# Antibody Fv against the Pop8-like domain of a *Pichia* RNase P/MRP subunit

Target, Ribonucleases P/MRP subunit Pop8-like domain-containing protein: MNESEWQLRVRNSQWYYFRLEFVSYKNVHPDPTTWKLSILKCLQQLRGVFGEAIDFDVLSNGTINDSETIVRVPFPDRQMFAECISAGDLCDLDGSIRVIGKSVSLQGVVTTKM

Starting antibody Fv, heavy chain (HC) and light chain (LC), each numbered sequentially: VH: QVQLTESGPGLVAPSQSLSITCTVSGFQLMFYSVHWVRQPPGKGLEWLVVIVALGSTAYNSALKSRLSISKDNSKSQVFLKMNSLQTDDTAMYYCARNRSFQYWGQGTTLTVSS VL: DIELTQSPATLSVTPGDSVSLSCRASQSVGGHLHWYQQKSHESPRLLIKYADQLESGIPSRFSGSGSGTDFTLSINSVETEDFGMYFCQQSQGFPLTFGGGTKLEIK

Here is the predicted structure of the unmutated complex.
């Protein structure tokens, strides 16, 4: 992909996609409800009510393992979202959330491995 | 499909209190924020308050002393209360979902008149 | 509070004209600026979210641009159903605030 195509794609994106991993010594495998509530707690911890008001979607786990999920956020909220996830502490689940991939496209975040 | 529907008393005398209800369907209140916005006749829009998924609230500071918001997730209802009504509280009252107000109810009219 | 100033207050046009509506913020709102249409006796309808993202179901003749403090809603070739009120709204910070509106009316 040349620079022009990458820049055009980024400029037209409505969403930003994160690939997230739930890290816990209790080997917790969150379902979509638990993912949504855990992310909301991270947002609340750093940004209070304003962070909780970010409109994000937890997407299906269909192409990734059961300790990971994909979320999408409105593109302008991507930096605040990432900051909150990085700072979050999920004491109730003895765990935390790690960002392991990010992309302006769903395909880009699903196909990225490390 | 996402729907929000407001209901309230219509006509109220000055100095009394207002209670209006937003009933939602097509989504669960435990996962989404709901806002209240009002519009005096022939005038602009004023944001009043939000209740977020986890139950925290933020109020427009100009009205905070007179407003209270709560919800019942199991009944899919959000409740707005306003004390010490004045004639300039006459307006259409809307509930809306997301802070980009993607979904609006049809509104309920409040008239404050002696 | 972040004040939004819309101009002009009233814009009179003939169907087929192209128009631009302005929204200026008292401080930067980044890309957190949204546009609504409101017709008589109806709820507001989201047109553009986050400055330039066309909402699903909104005709492509609507477009948004801007960042920071200066934002524009453009309507290419106004149609008769486009007449009504247009509001901008910021979500950069609480309280969420709206502009005073621009009335788009037939000339």

Structures and effects here are all computed, not measured: each reported effect rests on how a structure prediction model rates the interface.

## LC G93I

This substitution puts isoleucine in place of glycine in CDR-L3. All told, the G93I mutant is predicted to bind the target no differently from the starting design, which remains the baseline. Gly93 makes only slight contact with the target's Phe50, and Ile93 does no more. The added nonpolar bulk probably finds little target surface to cover. HC Ser56 picks up a contact with the target's Val49, with no visible benefit.

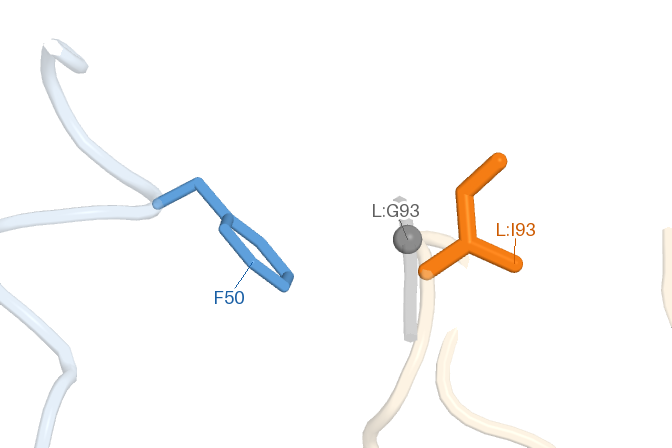
Close-up of LC G93I, with the old side chain in gray, the new one in orange and the target's Phe50 in blue. Dashes in these pictures mark polar contacts in a single prediction; a bond that most other predictions lack is treated as absent in the text.

## HC F31S, HC S33F and LC Y50L

This mutant changes two CDR-H1 residues and one in CDR-L2. Its predicted affinity, set against the baseline, comes out behind, and the baseline is unchanged. HC Phe31 packs against the target's Thr33, Lys36 and Leu37, while Ser31 keeps only Lys36. HC Phe33 gains packing on the target's Ala53. LC Tyr50 rests on Pro74 and Pro76, but Leu50 reaches only Pro74. HC Arg99 also loses its contact with Ile54. The lost nonpolar and aromatic contact likely outweighs the gain, though the three effects cannot be separated.

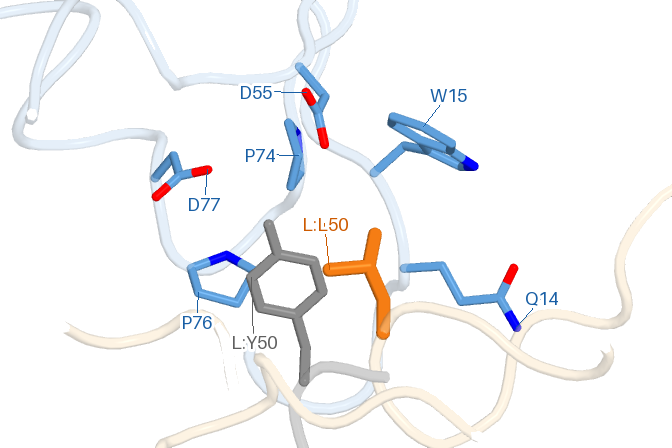
Close-up of LC Y50L with the target's Gln14, Trp15, Asp55, Pro74, Pro76 and Asp77.

## LC Q92A

Here a polar CDR-L3 side chain is cut back to a methyl group. The Q92A interface is predicted to be about equal to that of the baseline, which stays in place. Gln92 only grazes the target's Phe50, and so does Ala92. The long polar side chain therefore seems to contribute little at this spot.

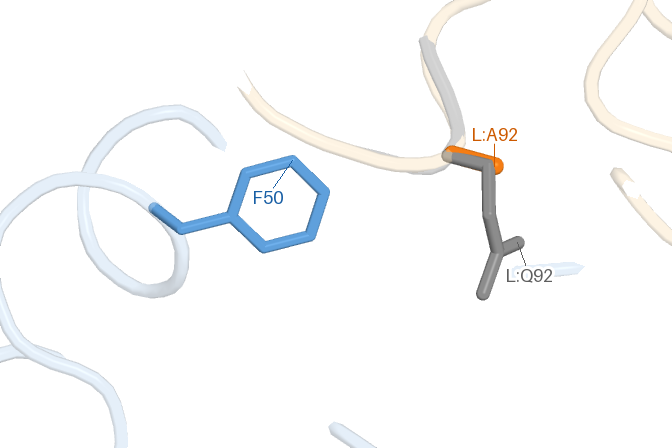
Close-up of LC Q92A beside the target's Phe50.

## HC S33R

A small CDR-H1 side chain becomes long and positively charged. According to the prediction, S33R makes the binder much worse at holding the target, so it is not kept. Ser33 sits lightly against the target's Glu52 and Ala53. The model does not place Arg33 with confidence, so its contacts cannot be read. A large side chain may simply be too much for a position where serine makes such light contact, even with an acidic residue nearby.

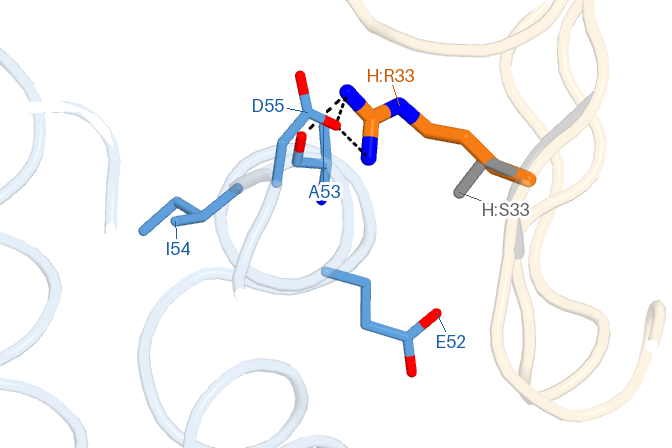
Close-up of HC S33R with the target's Glu52, Ala53, Ile54 and Asp55.

## HC A58V, LC H32Y and LC Q53H

This mutant combines changes in CDR-H2, CDR-L1 and CDR-L2. Binding under the three substitutions is predicted to be impaired, and the baseline holds. Many local contacts nevertheless grow. HC Val58 packs on the target's Val49, LC Tyr32 adds hydrogen bonds to Asp77 and the backbone of Pro76, and LC His53 spreads over Asn12, Ser13 and Gln14. Against that, HC Val52 loses Val49 and HC Arg99 loses Ile54. Weaker nonpolar packing by the heavy chain may explain the result, but no single substitution can be blamed.

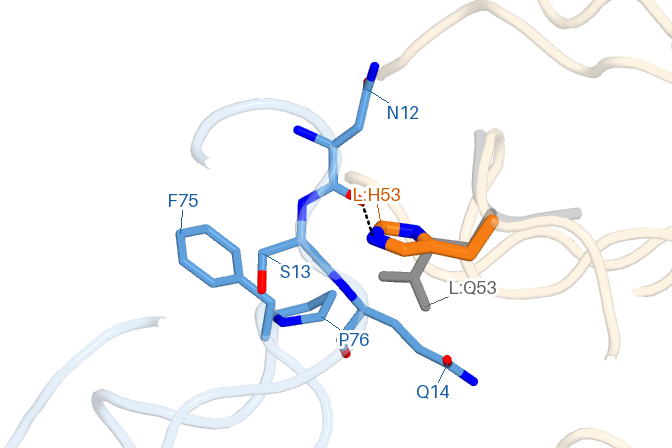
Close-up of LC Q53H with the target's Asn12, Ser13, Gln14, Phe75 and Pro76.

## LC Q92L

The same CDR-L3 glutamine now becomes leucine. All told, the Q92L mutant is predicted to bind the target more weakly, and it is set aside. Leu92 touches the target's Phe50 as lightly as Gln92 does. LC Gln53 gains a hydrogen bond to the backbone of Gln14, while HC Arg99 loses its packing on Ile54. The direct contacts do not explain the drop; alanine at this position is tolerated, so losing the polar group is not the obvious cause.

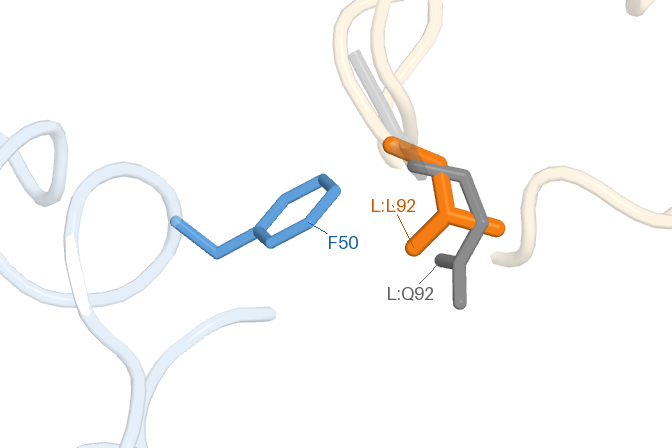
Close-up of LC Q92L beside the target's Phe50.

## HC Y32K, LC G31P and LC F94M

One residue changes in each of CDR-H1, CDR-L1 and CDR-L3. The predicted affinity of this mutant comes out behind the baseline, which is retained. HC Lys32 forms a salt bridge with the target's Asp57 and a hydrogen bond to the backbone of Phe56, where Tyr32 only brushes Asp57. LC Pro31 packs on Pro76. However, LC Met94 keeps Phe50 but loses Val49, and HC Arg99 loses Ile54. The new charge pairing apparently does not make up for the mutant's other changes, whose separate effects are unknown.

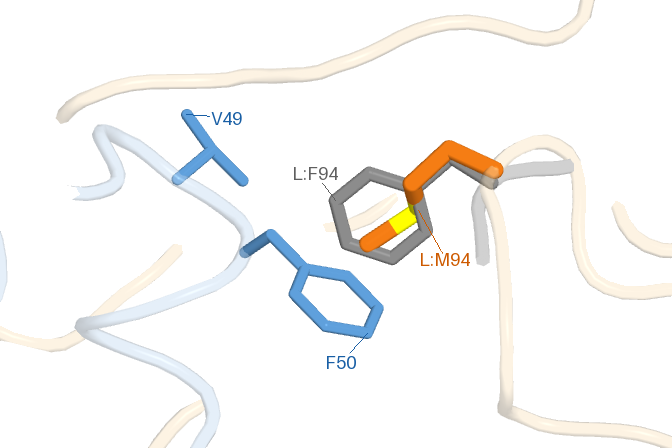
Close-up of LC F94M with the target's Val49 and Phe50.

## HC S56M

This substitution gives a small polar CDR-H2 residue a longer, nonpolar side chain. The interface of the S56M mutant is predicted to be better than that of the baseline, and Met56 is carried forward. Ser56 only skims the target's Gln44, Val49 and Glu52, whereas Met56 packs on Gln44 and Val49. Extra nonpolar contact, especially with Val49, is the likely benefit.

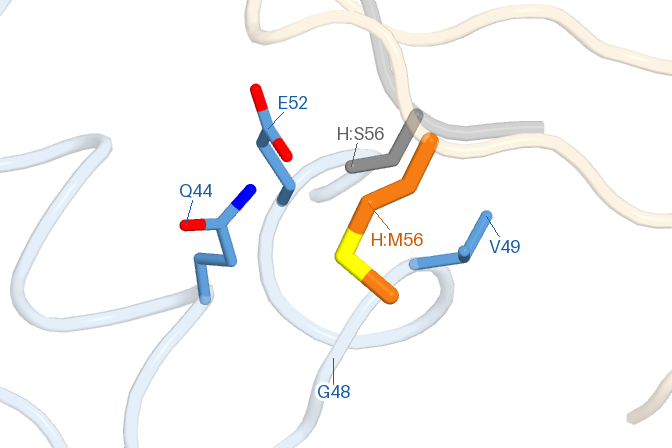
Close-up of HC S56M with the target's Gln44, Gly48, Val49 and Glu52.

## HC V52R

With Met56 in the baseline, a nearby CDR-H2 valine becomes arginine. According to the prediction, V52R makes the binder much worse at holding the target, and Val52 is kept. Val52 packs on the target's Val49 and Glu52. Arg52 has no reliable modelled position, so its contacts stay unknown. A charged group is probably a poor substitute for a nonpolar one beside Val49, despite the nearby Glu52.

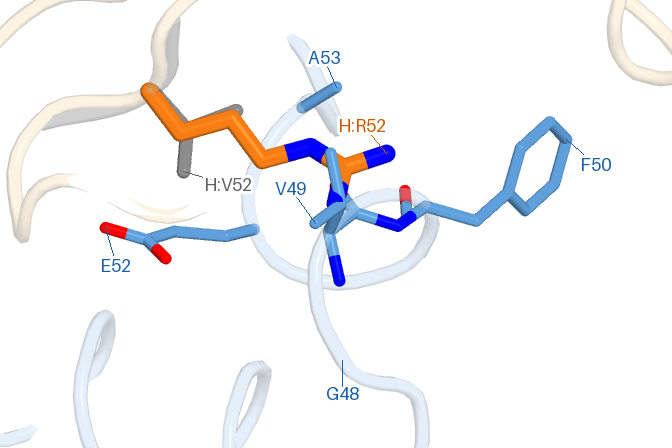
HC V52R laid onto the earlier design's pose, with the target's Gly48, Val49, Phe50, Glu52 and Ala53.

## LC G31I

A CDR-L1 glycine becomes a bulky nonpolar residue. Binding under G31I is predicted to be strongly impaired, and the baseline does not change. Ile31 packs on the target's Pro76, which Gly31 barely meets. Elsewhere, HC Tyr32 gains a hydrogen bond to Asp57, HC Val52 gains Ala53, and HC Arg99 gains a backbone hydrogen bond to Asp55. Hydrogen bonds to Asp55 from HC Ser100 and LC Tyr50 disappear. This mixed exchange does not clearly account for so large a drop.

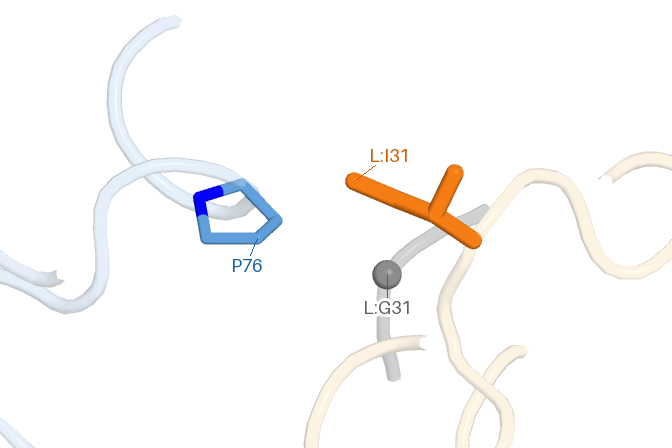
Close-up of LC G31I with the target's Pro76.

## HC Y32G, HC A53V and HC L54I

This mutant changes one CDR-H1 residue and two neighbors in CDR-H2. All told, it is predicted to bind the target far more weakly, and none of the substitutions is retained. In the baseline, HC Tyr32 lightly touches the target's Lys36, and HC Ala53 packs on Leu40. HC Leu54 covers Leu40, Lys41, Gln44 and Glu52, with a backbone hydrogen bond to Glu52. None of the three new residues is placed confidently, so the contacts offer no explanation and the effects remain tangled.

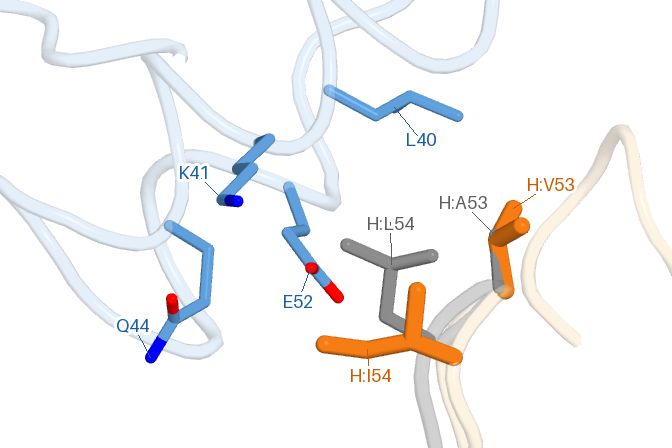
Close-up of HC L54I and HC A53V with the target's Leu40, Lys41, Gln44 and Glu52.

## HC F31I, HC M56W and HC A58M

Three nonpolar replacements fall in CDR-H1 and CDR-H2. The predicted affinity of this mutant comes out far behind the baseline, which keeps Phe31, Met56 and Ala58. HC Ile31 retains the target's Lys36 and Leu37 but loses Thr33. HC Trp56 keeps Gln44 but loses Val49, while HC Met58 still packs on Val49. HC Ala53 also loses Leu40. Nonpolar character alone evidently does not secure these contacts, and the individual contributions are unresolved.

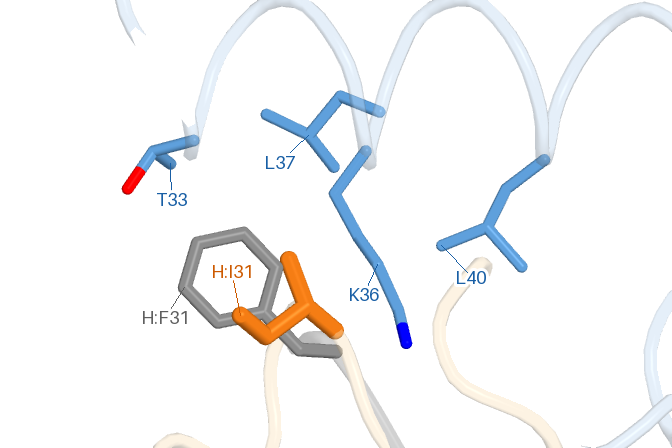
Close-up of HC F31I with the target's Thr33, Lys36, Leu37 and Leu40.

## HC S33G, HC L54Y and LC F94L

These substitutions touch CDR-H1, CDR-H2 and CDR-L3. The resulting interface is predicted to be much worse than the baseline's, so all three are dropped. HC Ser33 is a light neighbor of the target's Glu52 and Ala53, HC Leu54 packs widely across Leu40, Lys41, Gln44 and Glu52, and LC Phe94 covers Val49 and Phe50. The replacements lack a trustworthy modelled placement, so neither their contacts nor their separate effects can be judged.

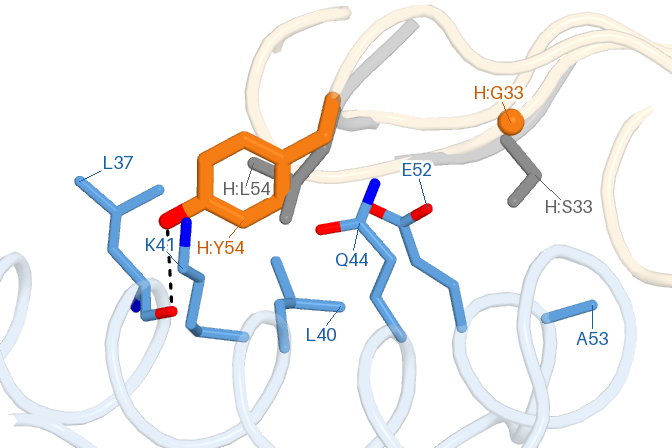
Close-up of HC L54Y and HC S33G with the target's Leu37, Leu40, Lys41, Gln44, Glu52 and Ala53.

## HC F31W

A CDR-H1 aromatic residue is exchanged for a larger one. According to the prediction, F31W makes the binder much worse at holding the target, and Phe31 remains. Trp31 still packs on the target's Thr33 and Lys36 but loses Leu37. The larger ring system probably fits this helical surface less well than phenylalanine.

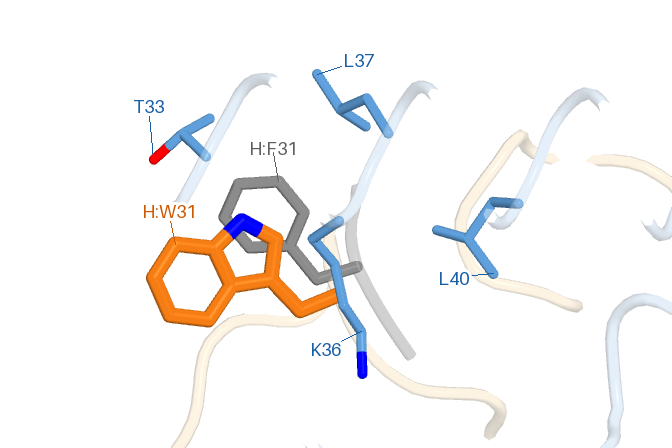
Close-up of HC F31W with the target's Thr33, Lys36, Leu37 and Leu40.

## HC V52F

The CDR-H2 valine now becomes a larger, aromatic residue. Binding under V52F is predicted to be improved, and Phe52 joins Met56 in the baseline. Phe52 keeps the target's Val49 and Glu52 and adds Ala53. HC Arg99 gains a hydrogen bond to the backbone of Ala53, and LC His32 gains one to Asp77. Packing of HC Ala53 on Leu40 and HC Arg99 on Ile54 is lost. The wider nonpolar contact is a plausible source of the gain.

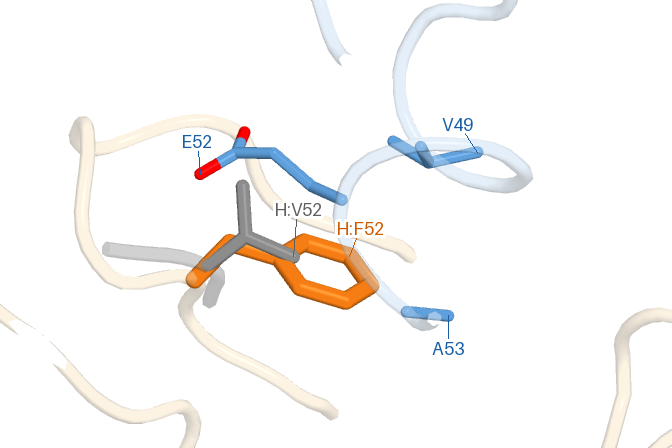
Close-up of HC V52F with the target's Val49, Glu52 and Ala53.

## HC F31L, HC M56N and LC H32Y

This mutant changes CDR-H1, CDR-H2 and CDR-L1 together. All told, it is predicted to bind the target more strongly, and all three substitutions enter the baseline alongside Phe52. HC Leu31 keeps the target's Thr33, Lys36 and Leu37. HC Asn56 gives up Met56's packing on Gln44, Gly48 and Val49 for a hydrogen bond to Glu52. LC Tyr32 keeps Pro76 and Asp77 and adds a hydrogen bond to the backbone of Pro76. HC Leu54 loses its contacts with Glu52, and at Asp55 a backbone hydrogen bond from HC Arg99 appears as one from HC Ser100 is lost. Better polar pairing may help, but the credit cannot be divided.

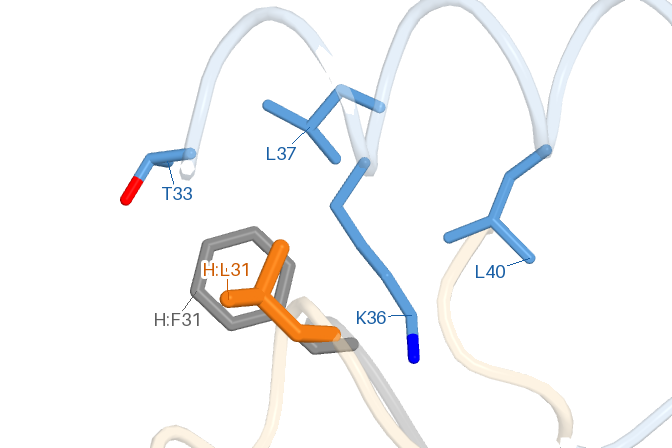
Close-up of HC F31L with the target's Thr33, Lys36, Leu37 and Leu40.

## LC L54D

A nonpolar CDR-L2 residue becomes acidic. The predicted affinity of the L54D mutant comes out even with the baseline, so Leu54 stays. Leu54 makes a backbone hydrogen bond to the target's Gln14, while Asp54 only grazes that residue. This edge contact seems to matter little.

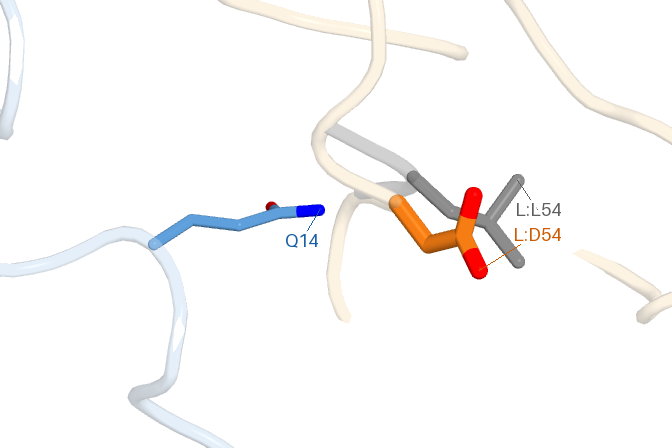
Close-up of LC L54D with the target's Gln14.

## Final design

The overall best design carries HC F31L, V52F and S56N plus LC H32Y, and is predicted to bind far more strongly than the start: VH: QVQLTESGPGLVAPSQSLSITCTVSGFQLMLYSVHWVRQPPGKGLEWLVVIFALGNTAYNSALKSRLSISKDNSKSQVFLKMNSLQTDDTAMYYCARNRSFQYWGQGTTLTVSS VL: DIELTQSPATLSVTPGDSVSLSCRASQSVGGYLHWYQQKSHESPRLLIKYADQLESGIPSRFSGSGSGTDFTLSINSVETEDFGMYFCQQSQGFPLTFGGGTKLEIK

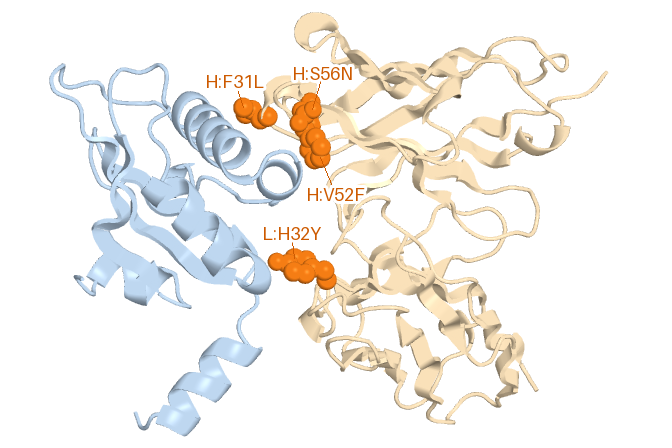
The whole final complex, with the target in pale blue, the binder in pale orange and the side chains that differ from the start as orange spheres.

## What this target wants from a binder

The predictions favor a nonpolar heavy-chain surface against the target's helices. HC position 31 suits phenylalanine or, in the final combination, leucine, over Thr33, Lys36 and Leu37; tryptophan is disfavored. HC position 52 favors phenylalanine over valine beside Val49 and Ala53, and arginine is a poor choice. HC Leu54 spans Leu40, Lys41 and Gln44, and is best left alone, although its replacements were only tried in combinations.

HC position 56 accepts methionine for packing, or asparagine for a hydrogen bond to Glu52 in the final combination. HC position 33 is safest as serine, since arginine is strongly disfavored. HC Arg99, never varied, pairs its positive charge with Asp77.

On the light chain, tyrosine at 32 can hydrogen-bond with Asp77 and the backbone of Pro76, but it appears in both a weaker and a stronger combination, so its own value is uncertain. Tyr50 on Pro74 and Pro76, and Phe94 on Val49 and Phe50, are sensible to keep, though they too were varied only alongside other changes. Gly31 should not become isoleucine. Positions 92, 93 and 54 offer little: some changes there are neutral, but leucine at 92 is unfavorable. Overall, more contact is not enough; the predictions favor side chains whose size and polarity suit their immediate neighbors.